The target is the EIIA subunit of a phosphotransferase system (PTS) transporter from Lentisphaerota. Its binding site spans helices, loops and a strand, with hydrophobic side chains lying among charged and polar ones.

Target sequence: MKYDFTQYVTKDSVMSLDGRNKLEIMDQLITRAADLTKLNRDVIFRLTWKREQMMTTGVGGMLALPHIRVNDITRPYVIIGVCENPIEDYQGQDDQPVRVVVFTVAPDENQEAYLQLLSSISRKLRNSALIEELVGCVGAPARILEVIKREEA

The starting design is a 79-residue helical minibinder: MLTKKERKKVIKKFKKIVKKAIKEIDKKAKKFDFDIDELVGIFLVAFDSIAKYAKNAEEIAILKGLYMKSVDKYKKKKQ

Modelled complex:
């Protein structure tokens, strides 16, 4: 049985992002993550940018998978952002701008569960048709949630 | 700033670290039956684990280059 990240996706973990660059969209995601986790925003900000500065989390196909590990939570938080604008400065493995960002904040324990979480996200979202469908739902968080929660045939 | 000699030693060390990391990725890919799309997230997380061996921005750049080259080679073998 394959791990399924959608168990961690709720109405409050999907959002439209109205920024035009990496900094602006990540700032919105970091703020939402602080709200959901109740962790200090500055801690999330610092850990996120420390990781992003080492190697981009843009993985091609208009997708980015920023992620951090923290000690003070008991379950993962997965936040799905759909960009209103193409994000050109989120360097990826291809020439495509980023349009979908999945930000993961996970406990700093159980490495196997963590790897399976990230693999399940990439399994679903390394899908150009799904990315296009999500982009078409920008501005409609309820539709974004619906599309994400839809079981693949 | 790394001298030419120091850089050569760092590259040799990082090649071993990267080789071990790719072997661990392959092991997990087999254990969990991950396909190439599932491995995309794993490649990102595996870099997190080895980045700790780099002391500064210059070493991060060297490690990243060696790592991405090895990931590309691994992907080609899986195709």

Binder helix 2 runs through the site, with L44 against target T57, V59, L65 and H67, and V45 against target Y114, L115 and L118. Helices 1 and 3 add further contacts. All structures and outcomes here come from computation rather than measurement. Mutations are always in the binder, and each mutant is compared with the reference, the best design so far.

We begin with L39→I and K64→D. L39, in helix 2, has no stable target partner, while K64, in helix 3, rests on target M55. Predicted affinity decreases sharply, and the mutant cannot be placed reliably on the target. Aspartate may be too short and polar to cover a methionine, although either mutation could be responsible.

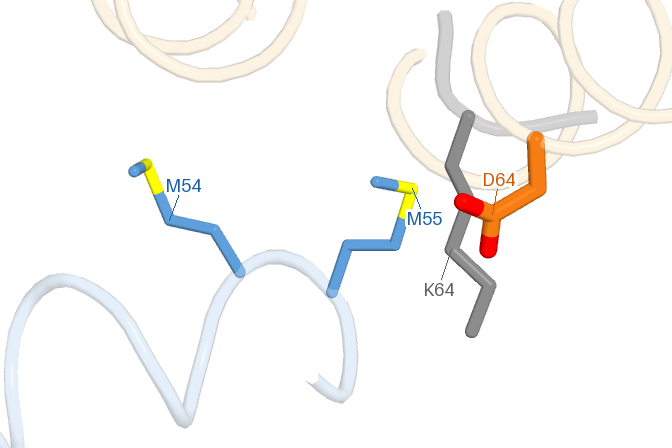
K64→D beside target M54 and M55, with the mutant overlaid on the reference pose; old side chains are gray, new ones orange and target residues blue. The close-ups each come from a single predicted structure, whose polar contacts are dashed; the text goes by what most predictions agree on, which may be fewer bonds.

Next, L39→I is paired with M68→F, which replaces another helix 3 contact with target M55. The pair is predicted to be very harmful. F68 reaches target M55 and Q93, but helix 2 loses contacts with target S119, S122 and R126. The β-branched isoleucine may disturb how that helix sits.

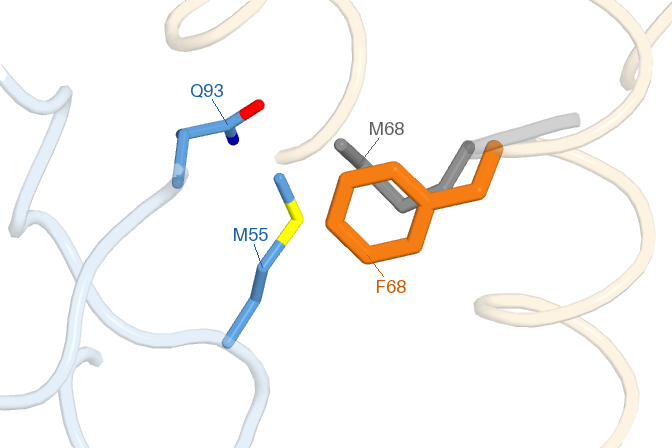
M68→F with target M55 and Q93.

F47→V and D48→E alter neighbours in helix 2. F47 lies against target M54 and M55, while D48 forms a salt bridge with target R51 and a hydrogen bond with H67. The change is predicted to weaken binding. V47 touches both methionines and R51, but E48 only leans on R51, without either polar bond. Glutamate's extra carbon probably misplaces the carboxylate.

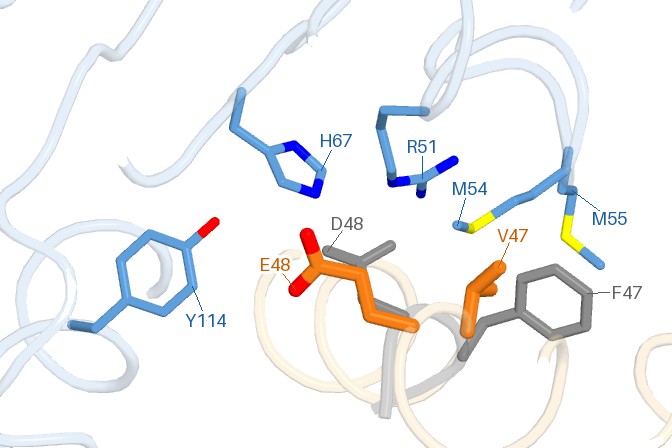
D48→E and F47→V among target R51, M54, M55, H67 and Y114.

Now consider F32→L in helix 1 and Y67→V in helix 3. F32 covers target E112 and Q116, and Y67 meets target M55. A large decrease in affinity is predicted, and no dependable complex emerges. Both mutations remove aromatic rings, so reduced packing surface is a plausible cause.

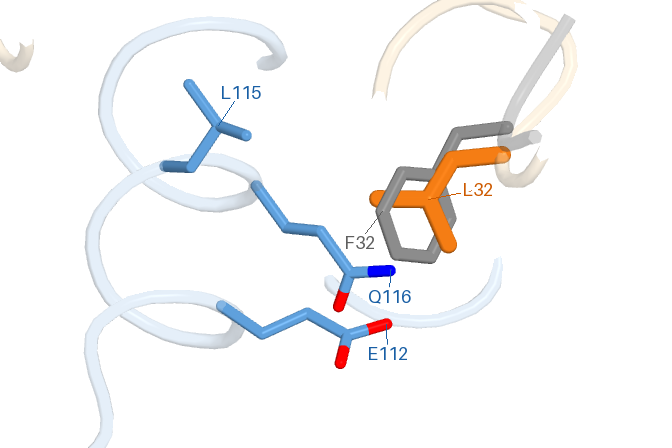
F32→L near target E112, L115 and Q116.

F47→Y and A51→V enlarge helix 2 residues that touch target M54 and, in the case of F47, M55. This is predicted to be harmful. Both keep their partners, and Y47 adds a hydrogen bond to the M54 backbone, but binder I60 and Y67 lose their methionine contacts. The added bulk may hold helix 3 away.

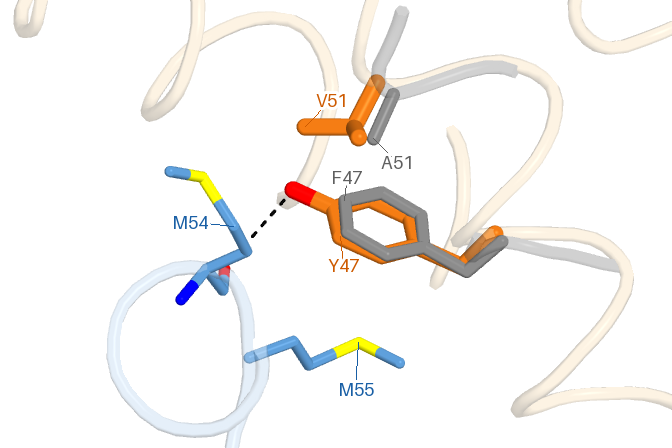
F47→Y and A51→V beside target M54 and M55.

E38→N and V40→P fall early in helix 2. E38 makes salt bridges with target K2 and R123 and also contacts S119 and S122; V40 touches target V59, S122 and R126. Predicted affinity increases, and this mutant becomes the reference. N38 hydrogen-bonds to the backbone of target S119, and P40 rests on target V59 and R126. Target R123 gains a salt bridge with binder D35 and a backbone-to-backbone hydrogen bond with binder D37, though other bonds go, including D37's salt bridge to target R126. Proline often suits a helix's first turn and may organize this segment, but its effect cannot be separated from asparagine's.

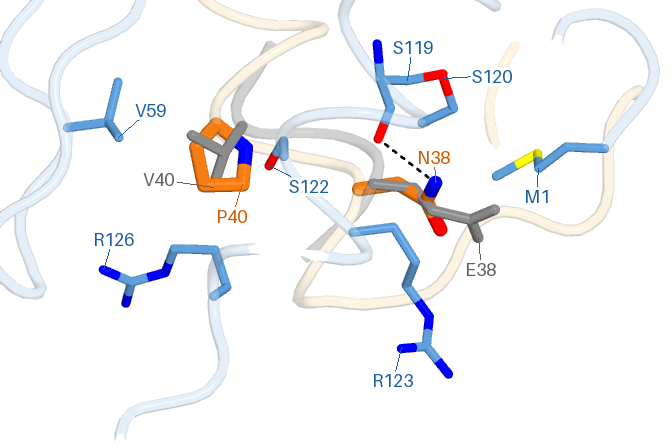
E38→N and V40→P with target V59, S119, S122, R123 and R126.

D37→N and S49→D move a negative charge along helix 2. D37 engages target S122, R123 and R126, and S49 hydrogen-bonds to target Q111. The mutations are predicted to weaken binding greatly. D49 keeps its bond, whereas N37 has no lasting contact. The target's arginines may prefer an acid at 37, though the charge at 49 could also matter.

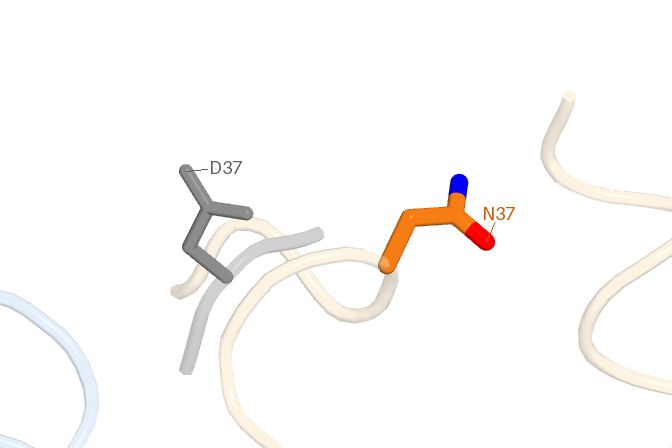
D37→N, with the reference binder overlaid on the mutant's pose.

F34→M changes a loop residue lying on target L115, Q116 and S119, while I60→Y changes a helix 3 contact with target M54. Predicted affinity drops steeply. No trustworthy pose is available to explain why; a flexible methionine might anchor the loop poorly, or tyrosine might crowd M54.

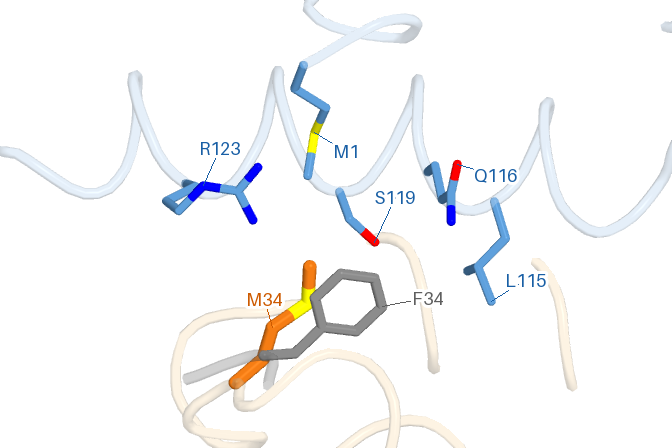
F34→M near target L115, Q116, S119 and R123.

D35→I and N38→K replace the loop's salt bridge to target R123 and the asparagine bonded to target S119. Together they are predicted to be strongly harmful. I35 finds no regular partner, K38 shifts to target R126, and binder D37 loses its backbone hydrogen bonds. Removing an acid while adding a base probably suits this arginine-rich edge poorly.

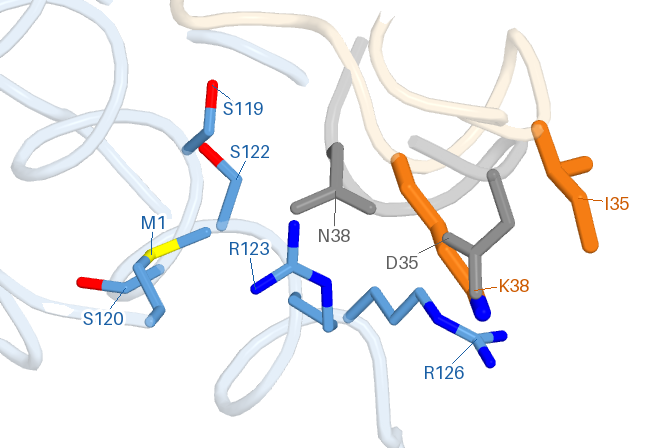
N38→K and D35→I with target S119, S122, R123 and R126.

E24→Q neutralizes a helix 1 residue with no persistent target contact, and I42→V shortens a helix 2 residue touching target L115 and S119. The combination is predicted to be helpful, and both mutations join the reference. Q24 still makes no contact, and V42 keeps only L115. These contacts do not explain the gain.

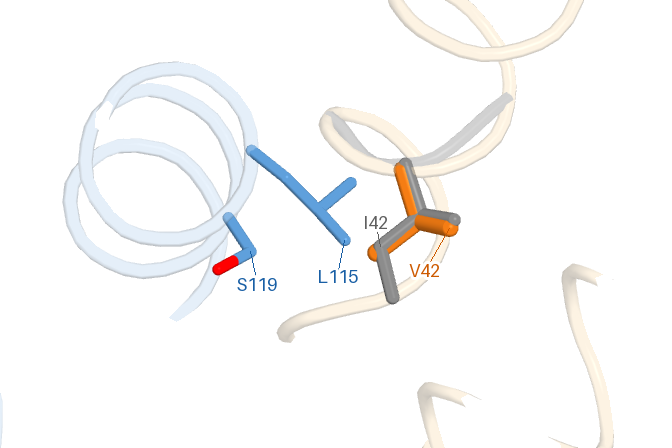
I42→V beside target L115 and S119.

N38→G removes the side chain meeting target S119 and R123, and D48→T replaces the acid facing target R51 and H67. Binding is predicted to weaken substantially. G38 merely grazes the target, while T48 hydrogen-bonds to R51 and H67 but cannot form a salt bridge. Binder V42 also leaves target L115. Lost charge, added flexibility or both may be responsible.

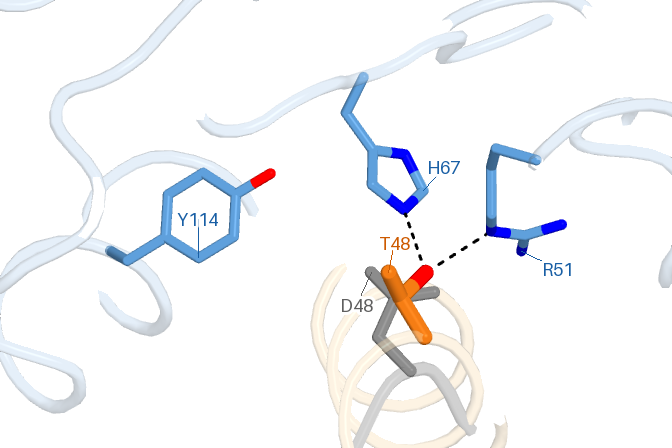
D48→T with target R51, H67 and Y114.

In helix 3, I60→A and K75→A trim a contact with target M54 and a hydrogen-bond donor to target Q93, respectively. Predicted affinity decreases. Neither alanine holds a contact, presumably for lack of reach, and binder S49 loses its bond to target Q111.

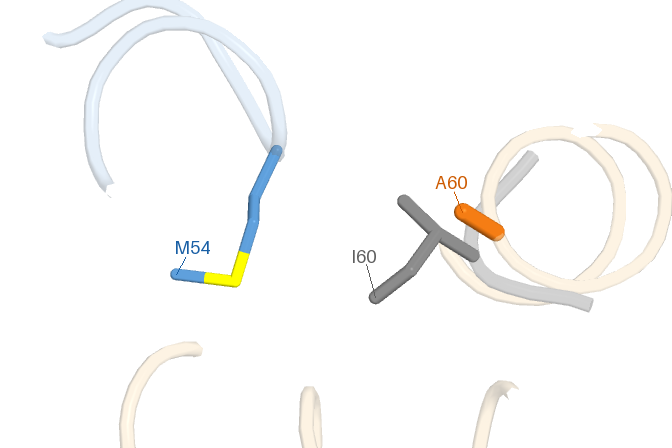
I60→A beside target M54.

I25→V affects a helix 1 residue without a stable target partner, while D37→G affects one bound to target S122, R123 and R126. This mutant's predicted affinity is much lower, and its placement is uncertain. Glycine can still make backbone hydrogen bonds, but may leave the start of helix 2 too mobile to hold them. A contribution from V25 remains possible.

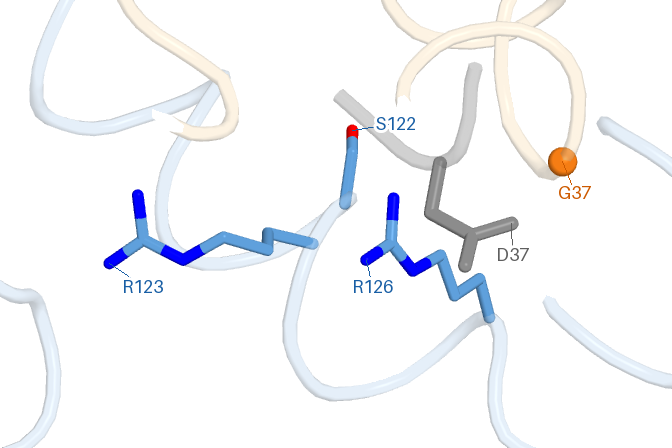
D37→G with target S122, R123 and R126.

K31→D reverses a helix 1 charge paired with target E112, and L39→I changes a residue that now brushes target S122. The pair is predicted to be very harmful. D31 loses the salt bridge, I39 only skims the surface, and binder F32 and F34 lose packing. Repulsion from E112 is plausible, but isoleucine 39 is again a suspect.

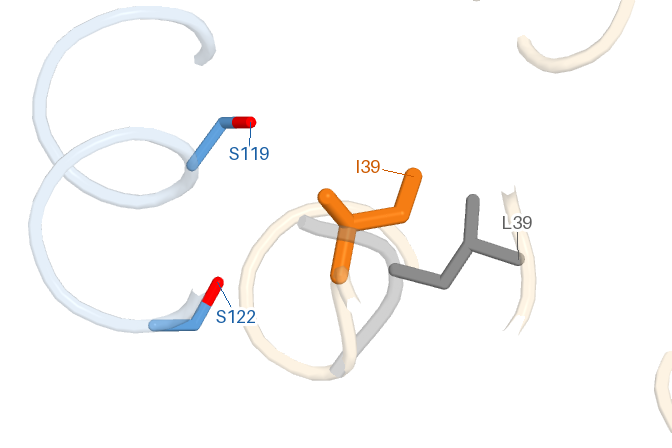
L39→I near target S119 and S122.

F34→N puts a polar group where the ring covers target L115 and S119, and K75→A removes the donor to target Q93. Predicted affinity falls greatly. Neither new residue engages the target, binder F32 changes partners, and binder N38 loses its bond to S119. The ring may help position the whole loop, although it is not tested alone.

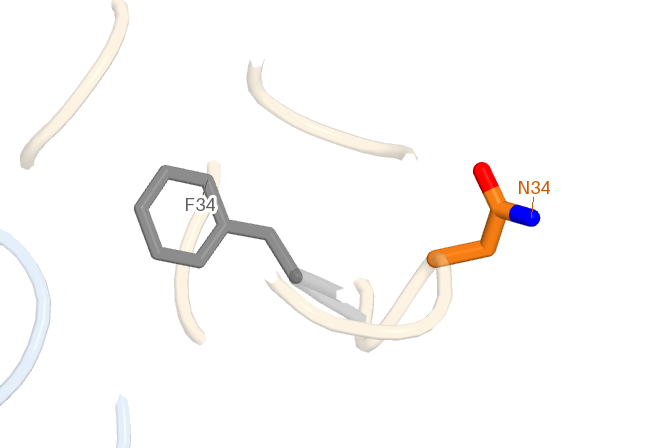
F34→N, with the reference binder superimposed on the mutant's pose.

L39→I and P40→A alter adjacent residues, one lightly touching target S122, the other resting on target V59 and R126. They are predicted to weaken binding severely. I39 has no consistent contact, A40 retains only V59, and binder K28, F34 and D35 lose interactions. Every mutant containing I39 fares much worse, suggesting that β-branching is unwelcome here, though a second mutation always accompanies it.

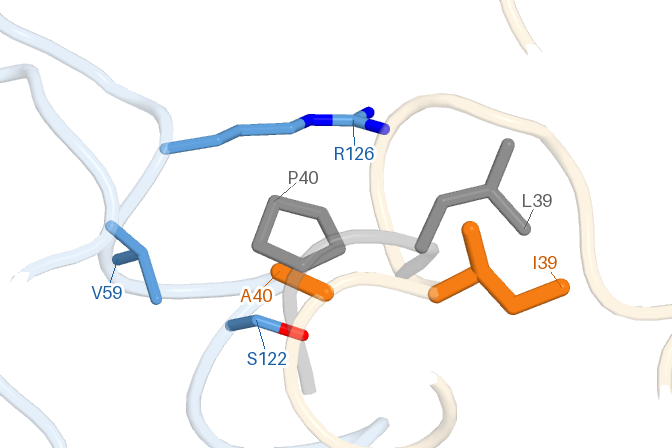
P40→A and L39→I with target V59, S122 and R126.

The best design overall carries E24→Q, E38→N, V40→P and I42→V, and has higher predicted affinity than the start: MLTKKERKKVIKKFKKIVKKAIKQIDKKAKKFDFDIDNLPGVFLVAFDSIAKYAKNAEEIAILKGLYMKSVDKYKKKKQ

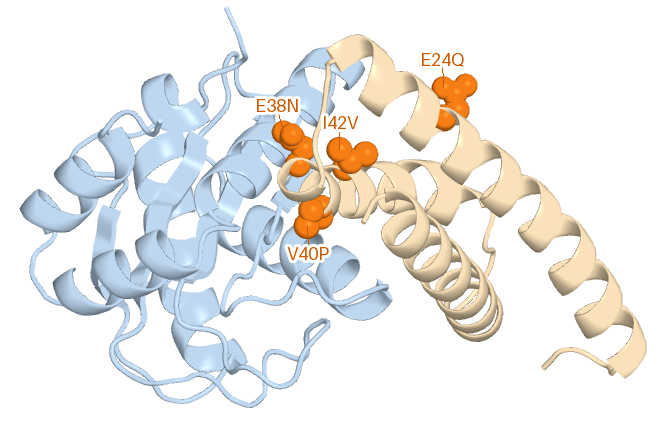
The final complex, with the target pale blue, the binder pale orange and side chains that differ from the start as orange spheres.

For this target, the predictions favor a central helix with a hydrophobic face and precisely placed polar groups. Binder L44 and V45, never varied here, form its core beside V42, while a short acid at 48 meets target R51 and H67. Binder F47, A51, I60, K64, Y67 and M68 cover target M54 and M55, where neither the larger nor the smaller replacements tried belong to an improved mutant.

Along target S119 to R126, the favored binder has acids at 35 and 37, asparagine at 38 and proline at 40. Aromatic rings at 32 and 34 cover the nearby target helix, and lysines at 28 and 31 pair with target E112. Because mutations come in pairs, individual preferences remain inferences, but the predictions argue against isoleucine at 39, glycine at 37 or 38, loss of the aromatic rings, and neutralizing the acids at 35, 37 and 48.